# An antibody Fv against the Streptomyces mRNA interferase RelE/StbE

Target, RelE/StbE: MFRIAYTDEALAERRTIPAERRKPFEEGMREIGRFPYDSGSSAVKGNRDRREATVSGLAVIRYEVSPSVLIVTVLRLVPLP

Starting Fv: VH: QVQLQESGPGLVKPSETLSLTCTVSGFLVSDYYWHWVRQAPGKGLEWLGVIDQDGFPNYNTPFTSRLTISVDTSKNQFSLKLSSVTAADTAVYYCAREDLISIAHWGQGTLVTVSS VL: EIVLTQSPDFQSVTPKEKVTITCRASQSVSSVFHWYQQKPDQSPKLLIKHASTLESGIPSRFSGSGSGTDFTLTINSLEAEDAATYYCQQLYNGLGTFGQGTKLEIK

In silico complex, binder last:
């Protein structure tokens, strides 16, 4: 299972997620950590380790997978209405 | 400057619960993973557990029945409770912040003595 | 449970010498593996993260290598201030383990 890390920009956006949406968002992020190359994610411009996904219908994320250290880094996070 | 500060009683009686709080400044507890590590006098480092950004903990196996790690976001603190303590639980207790799955930022540590 | 076994437990060394400390994991931890330095009455200090990445502010005489199960900390041209206890650590699968420590003394 990959550990989830956030850039400062992504952390700021994560803080804007309403409290009632926080638990399903974090559950969706745990699934990204389990299967970072699956679950409807897609590679960005042919870079397998830079991916985009929609998380639990609550946010779109762009993330980088670092398999040698088991880290997923969320580079951008855009909350959905 | 102190960014992580352990606090709690320095003396705990056997069979009671050891309770410590780590006060965090400069960072939100909801943004990071947080660790507790202890060190008995003259001994090595012993990892106790970690708590994630949404308050879900993972504990070192020998401690699963006695250890509770929790977060209080309103006070920007996380805490440790260790029940049914014995003299073997006498140690310096450290709180720490994880960075990129490594323990990069440590508190100064607080000695807790378990004695009658 | 993943056990980390350091070697040696203790080493007395002369300044300017090269020092090698090893750590073996009971199963693969990939590169989720770190080295810490601890001086008496101080908190541990992260030296090397992810097996080989030098932490900011750490002197370049320190280096780390290895992946999977066999890891090495090297101190090139030892200095007197490097007298300390060194710990390896893993965080693979979210559960941490420290090695037993290697005490390094200056002769």
């Amino acid at each position: 299972m990959f550990r989830i890390a956030y850039t400062d920009e992504a952390l700021a956006e994560r803080r804007t997620i309403p409290a009632e949406r926080r638990k399903p968002f974090e559950e969706g992020m745990r699934e990204i950590g389990r299967f970072p190359y699956d679950s409807g994610s897609s590679a960005v411009k042919g870079n397998r380790d830079r991916r985009e996904a929609t998380v639990s219908g609550l946010a779109v994320i762009r993330y980088e997978v670092s398999p040698s250290v088991l880290i997923v880094t969320v580079l951008r996070l855009v909350p959905l209405p | 400057q102190v960014q992580l500060q352990e606090s709690g009683p320095g003396l705990v009686k056997p069979s009671e619960t050891l309770s410590l709080t780590c006060t965090v400044s400069g960072f939100l507890v909801s943004d990071y993973y947080w660790h507790w590590v202890r060190q008995a006098p003259g001994k090595g480092l012993e990892w106790l557990g970690v708590i994630d950004q949404d308050g879900f903990p993972n504990y070192n196996t020998p401690f699963t029945s006695r250890l509770t790690i929790s977060v209080d976001t309103s006070k920007n603190q996380f805490s440790l409770k260790l029940s049914s303590v014995t003299a073997a639980d006498t140690a310096v207790y450290y709180c720490a912040r994880e960075d990129l799955i490594s323990i990069a930022h440590w508190g100064q540590g607080t000695l807790v003595t378990v004695s009658s | 449970e993943i056990v980390l076994t350091q070697s040696p437990d203790f080493q007395s060394v002369t300044p300017k010498e090269k020092v090698t400390i090893t750590c073996r994991a009971s199963q693969s931890v990939s590169s989720v593996f770190h080295w810490y330095q601890q001086k008496p009455d101080q908190s541990p200090k992260l030296l090397i993260k992810h097996a080989s990445t030098l932490e900011s502010g750490i002197p370049s005489r320190f280096s780390g290598s290895g992946s999977g199960t066999d890891f090495t900390l090297t101190i090139n041209s030892l200095e007197a201030e490097d007298a300390a206890t060194y710990y390896c650590q893993q965080l693979y699968n979210g559960l941490g383990t420290f090695g037993q420590g290697t005490k390094l003394e200056i002769k």

The site combined target strand residues R3, I4, A5, Y6, L70 and I71, loop residues M1, F2, S68 and V69, and helical residues L11, R14, R15, E26, R30 and R34. It was rich in arginine and included a hydrophobic stretch from V69 to I71.

Binder residues are labelled heavy or light and numbered sequentially along each chain, without an antibody numbering scheme. Every structure and binding outcome described here was predicted by a model, and none was measured.

## Trial 1: light Y92L

Light Y92, in CDR-L3, rested against target L70 and was replaced by leucine. With this edit applied, predicted binding went down, and the starting design remained the running best. The model could not place the variant reliably. Since leucine is also hydrophobic, the loss suggested that the reach or flat face of the ring mattered.

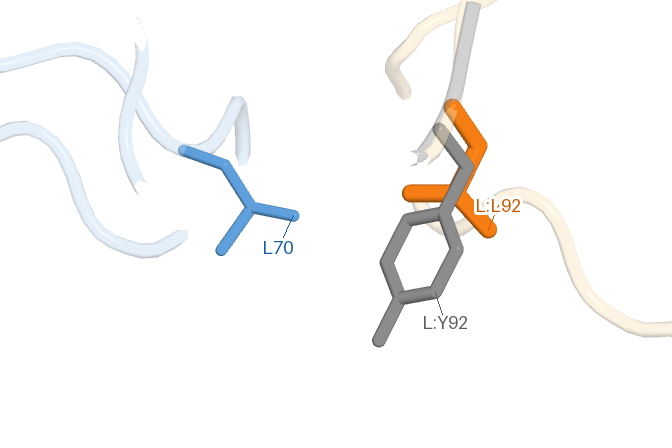
Light Y92L beside target L70, with the old side chain in gray, the new one in orange and the target in blue. Here and below, any dashes link polar atoms that lie close in one sampled model; the text goes by what most predictions agree on, which may be fewer bonds.

## Trial 2: heavy Q53T

Heavy Q53, in CDR-H2, grazed target I4, Y6 and R14. Compared with the running best, threonine here produced looser predicted binding and was dropped. No dependable structure emerged, but a shorter, branched side chain may have been unable to reach where glutamine did.

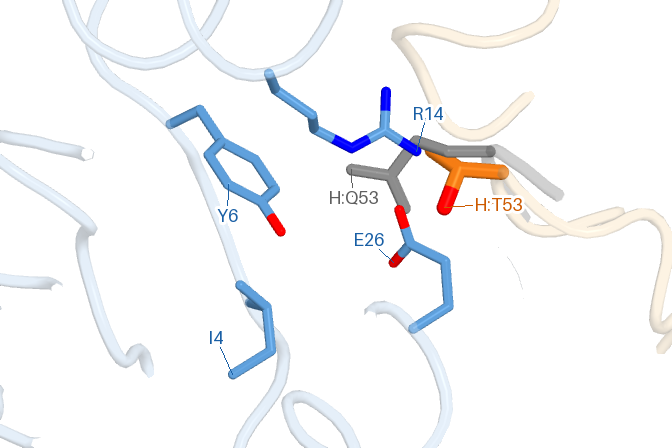
Heavy Q53T with target I4, Y6, R14 and E26.

## Trial 3: light S31P

Light S31, in CDR-L1, shared a backbone-to-backbone hydrogen bond with target S68. For proline at this position, the model expected binding to fall sharply, and the edit was discarded. The geometry of the complex became uncertain. Proline lacks an amide hydrogen and restricts the main chain, and either property could have disrupted the pairing.

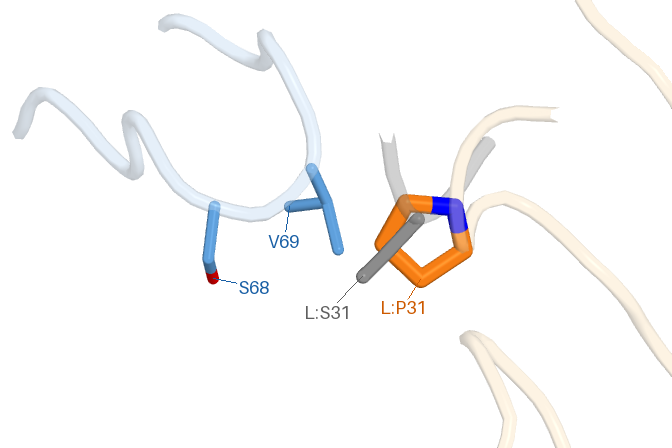
Light S31P with target S68 and V69.

## Trial 4: light S31K

The same serine, paired through its backbone with target S68, was next changed to lysine. The predicted result was a gain, and light S31K entered the running best. Lysine preserved the hydrogen bond, consistent with a position that needed a suitable main chain more than a serine side chain. No new contact explained the improvement.

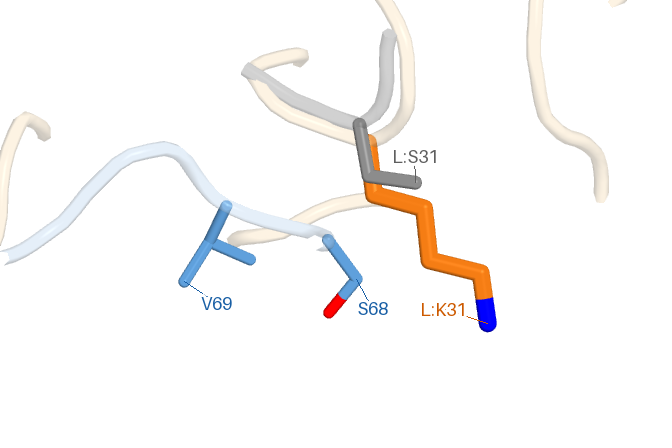
Light S31K with target S68 and V69.

## Trial 5: heavy L28I

Heavy L28, in CDR-H1, lay against target R15. Introduced here, isoleucine was neutral for modelled binding, so leucine stayed. Isoleucine also met R15, and heavy Y32 gained a contact with target L11. Either isomer apparently offered enough nonpolar surface to the arginine side chain.

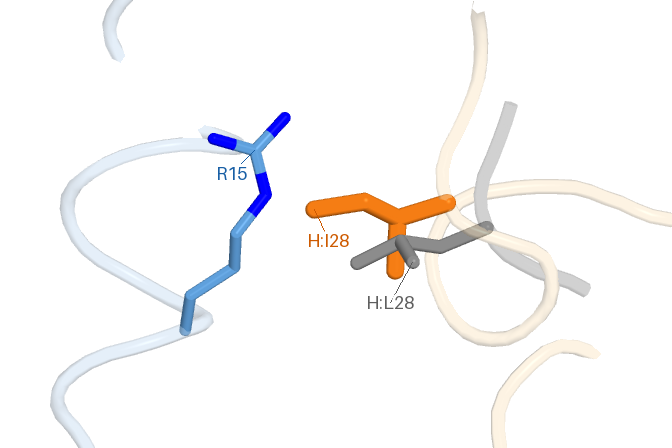
Heavy L28I with target R15.

## Trial 6: heavy F56K

Heavy F56, in CDR-H2, made only glancing contact with target R30. When it became lysine, predicted binding went up, and the edit was carried forward. The lysine sat close to R30, a pairing of like charges that did not explain the gain. One possibility was that a polar side chain suited this charged surface better than an aromatic ring with little to rest on.

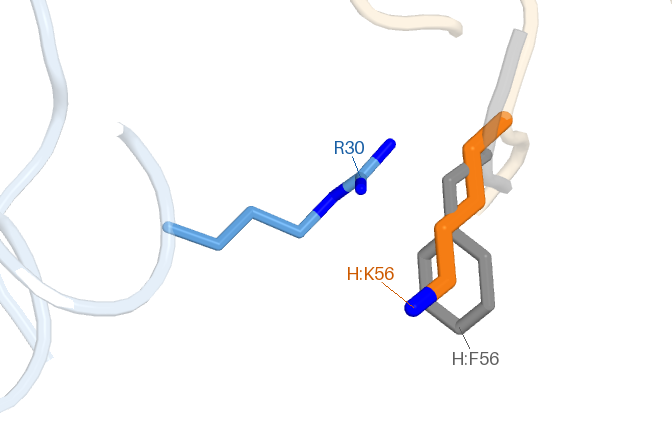
Heavy F56K with target R30.

## Trial 7: light V32L

Light V32, in CDR-L1, nestled against target V69 and L70. Leucine in its place produced far looser predicted binding than the running best and was rejected. The model settled on no trustworthy arrangement. The edit preserved hydrophobicity, so the extra carbon and shifted branch point probably spoiled a close fit.

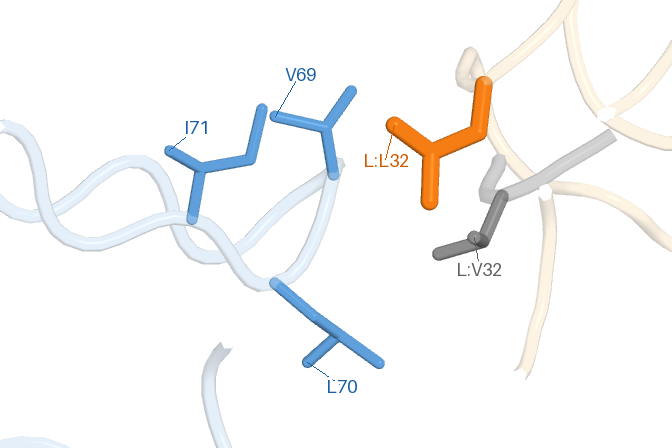
Light V32L with target V69, L70 and I71.

## Trial 8: light G94I

Light G94, in CDR-L3, only brushed target R3. The prediction for isoleucine there was a large loss, and glycine was retained. With no reliable complex to inspect, the cause remained open. A bulky, branched residue may have crowded the interface or distorted the loop.

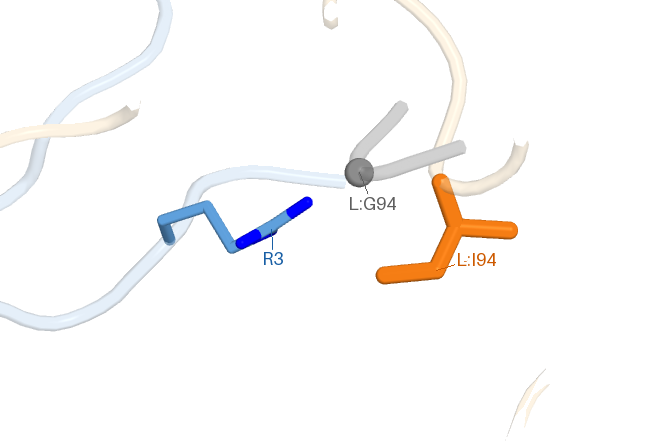
Light G94I with target R3.

## Trial 9: heavy I101N

Heavy I101, in CDR-H3, packed against target R3 and I71. Introduced at this position, asparagine improved predicted binding and joined the running best. It kept both contacts and added a hydrogen bond to the backbone of target V69, while heavy Q53 gained one to the backbone of target I4. The amide probably filled much the same space while satisfying a main-chain group that isoleucine could not.

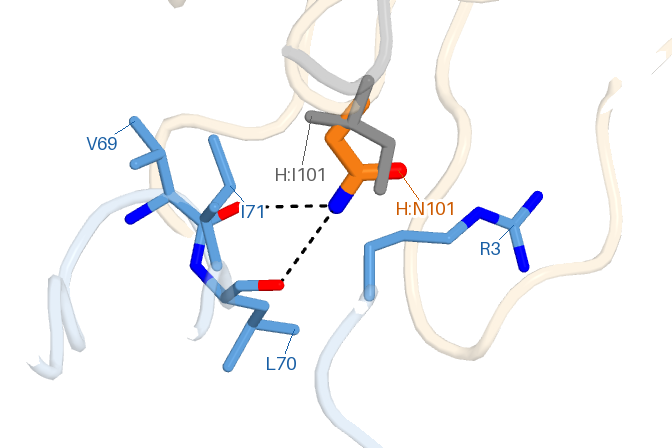
Heavy I101N with target R3, V69, L70 and I71.

## Trial 10: heavy L28Y

Heavy L28, still lying against target R15, was changed to tyrosine. With the ring in place, predicted binding stayed about level, and leucine was again kept. Tyrosine contacted the same arginine. Three differently shaped side chains had now performed alike, suggesting an undemanding contact with room to spare.

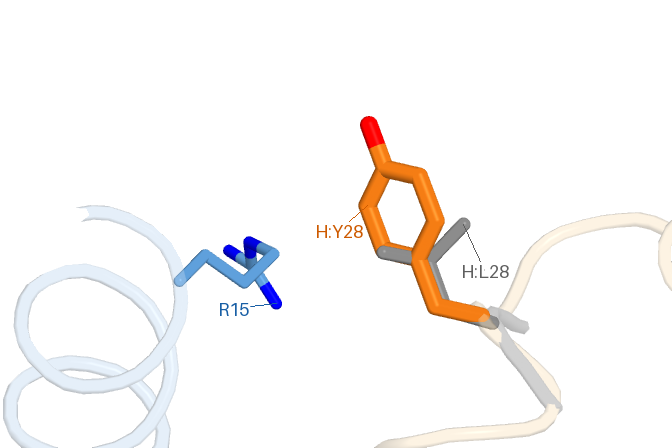
Heavy L28Y with target R15.

## Trial 11: heavy Y33D

Heavy Y33, in CDR-H1, leaned on target R3. For aspartate here, the model expected binding to fall steeply, and the edit was set aside. The variant could not be positioned with confidence. Although aspartate complements arginine in charge, R3 already had a salt bridge with heavy E98 and probably needed the broad packing surface of the tyrosine more than a second acid.

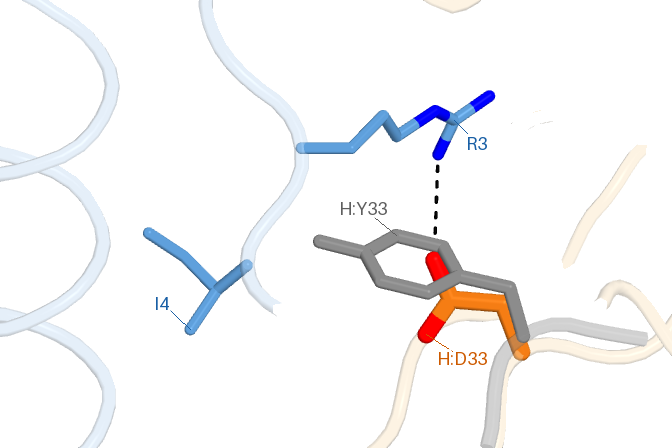
Heavy Y33D with target R3 and I4.

## Trial 12: light H50I

Light H50, in CDR-L2, sat against target V69. The computed verdict on isoleucine was a large loss, so histidine stayed. Isoleucine still touched V69, but heavy N101 lost target I71, light V32 lost target L70, and light K31 lost its backbone bond to target S68. Exchanging a flat ring for a branched chain appeared to unseat the neighbouring loops.

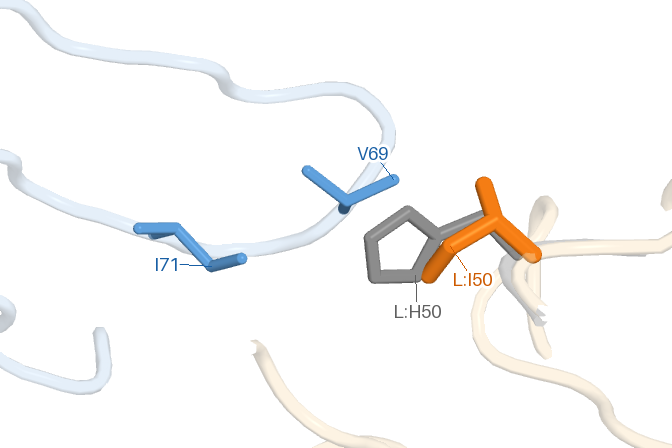
Light H50I with target V69 and I71.

## Trial 13: heavy K56Q

Heavy K56 held its positive charge near target R30. Substituted for it, glutamine was a neutral change for predicted binding, and lysine remained. Glutamine only skimmed target K23 and R30. The earlier gain over phenylalanine therefore seemed to reflect a flexible, polar side chain, with no particular need for charge.

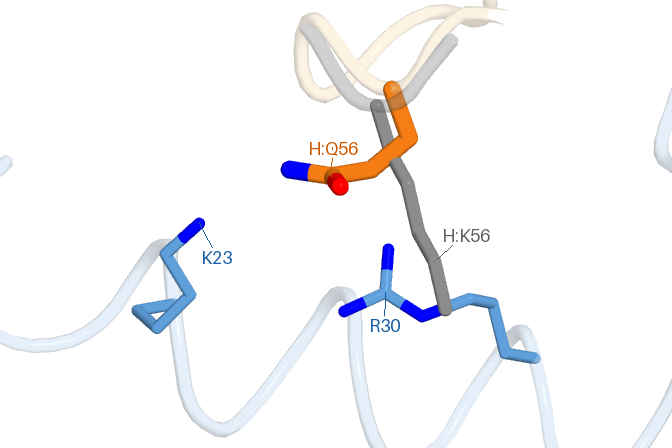
Heavy K56Q with target K23 and R30.

## Trial 14: light G94S

Light G94, in marginal contact with target R3, was changed to serine. After this edit, predicted binding stayed roughly flat, and the running best was unchanged. Serine lightly touched target M1 and R3, and heavy Y33 gained a hydrogen bond to the backbone of target I4. Set beside the isoleucine result, this suggested a size limit that a small side chain could meet.

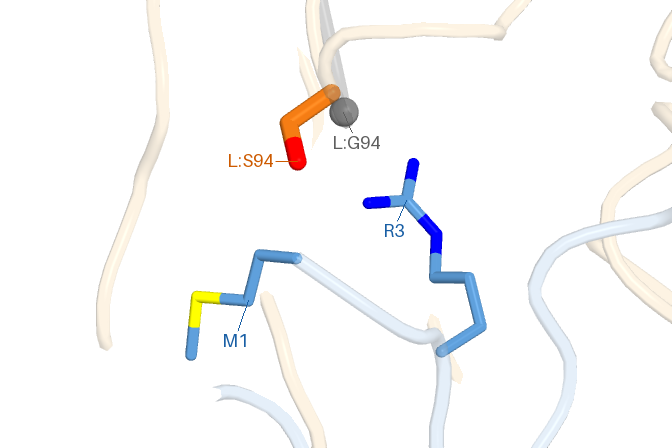
Light G94S with target M1 and R3.

## Trial 15: heavy S30T

Heavy S30, in CDR-H1, used its backbone to hydrogen-bond with target R14. Compared with the running best, threonine produced about equivalent modelled binding and was not adopted. The bond persisted, presumably because an added methyl group left the main chain undisturbed.

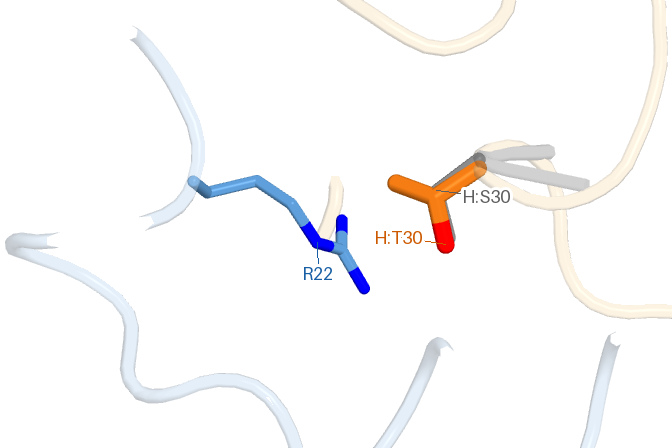
Heavy S30T with target R22.

## Trial 16: light Y92N

Light Y92, resting on target L70, was this time replaced by asparagine. The model expected binding to fall markedly, and tyrosine was kept. Asparagine scarcely reached L70, and light S30 and K31 both lost their hydrogen bonds to the backbone of target S68. Together with the leucine result, this suggested that the large ring both covered L70 and helped keep CDR-L1 seated.

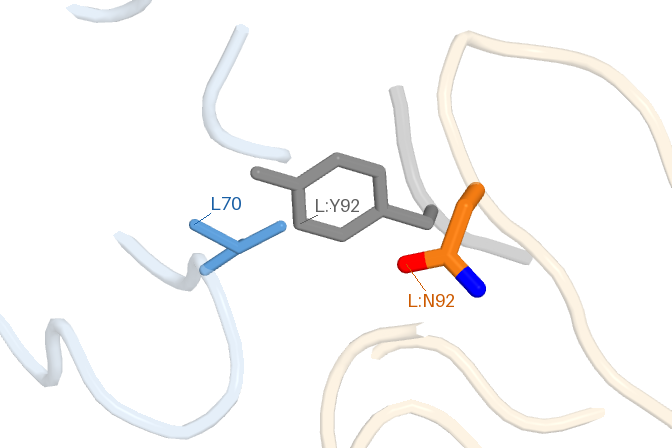
Light Y92N with target L70.

## Trial 17: heavy D54G

Heavy D54, in CDR-H2, formed salt bridges with target K23 and R30 and pressed against target E26. The prediction for glycine was a gain, and the edit was adopted. Glycine barely met E26 and R30, heavy K56 no longer held its charge close to R30, and heavy Y33 gained a hydrogen bond to the backbone of target I4. That bond had also appeared with light G94S, without benefit. Removing an acid from beside E26, or freeing the loop, may have outweighed the lost salt bridges.

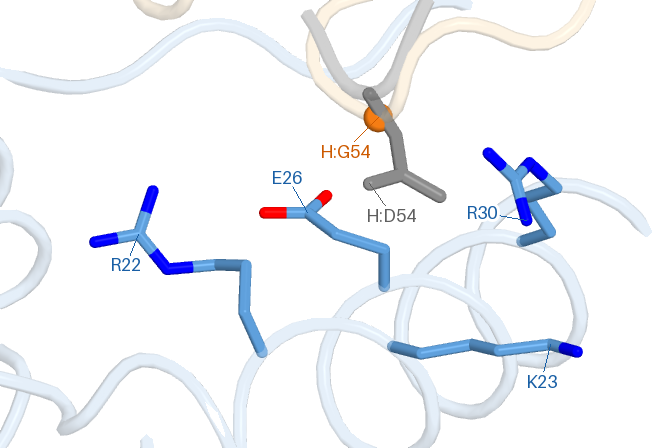
Heavy D54G with target R22, K23, E26 and R30.

## Heavy D54G+F56K+I101N with light S31K

The best design overall: VH: QVQLQESGPGLVKPSETLSLTCTVSGFLVSDYYWHWVRQAPGKGLEWLGVIDQGGKPNYNTPFTSRLTISVDTSKNQFSLKLSSVTAADTAVYYCAREDLNSIAHWGQGTLVTVSS VL: EIVLTQSPDFQSVTPKEKVTITCRASQSVSKVFHWYQQKPDQSPKLLIKHASTLESGIPSRFSGSGSGTDFTLTINSLEAEDAATYYCQQLYNGLGTFGQGTKLEIK

With these four edits, predicted binding was far better than at the start, and the interface was modelled with confidence.

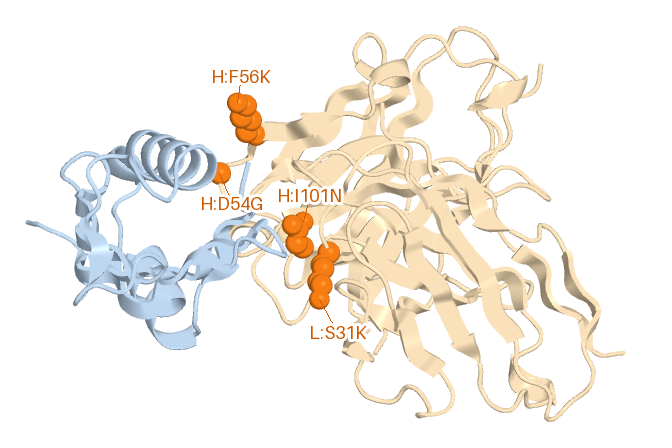
The whole final complex, with the target in pale blue, the binder in pale orange and the side chains that differ from the start as orange spheres.

## What the target asked of a binder

Along target S68 to I71, the predictions favored close shape matching: a compact valine at light 32, histidine at light 50 and tyrosine at light 92, with heavy L100 against I71. They also favored hydrogen bonds to the target backbone, made by asparagine at heavy 101 and by the main chain of light 31, where lysine did best.

Target R3 was held by the ring of heavy Y33 and the charge of heavy E98, while the long amide of heavy Q53 suited the position beside target I4. Heavy D31 paired with target R14 and R15, and heavy D52 with target R30, although none of these three acids was varied. Near target E26 and R30, the predictions favored glycine over aspartate at heavy 54 and a flexible, polar residue at heavy 56. Heavy 28 and 30 tolerated the alternatives tried.

The predictions argued against proline at light 31, added bulk at light 32, a large residue at light 94, shortening heavy Q53, and removing the rings of heavy Y33, light H50 or light Y92. On this surface, they favored fit and backbone hydrogen bonding over simply adding hydrophobicity or opposite charge.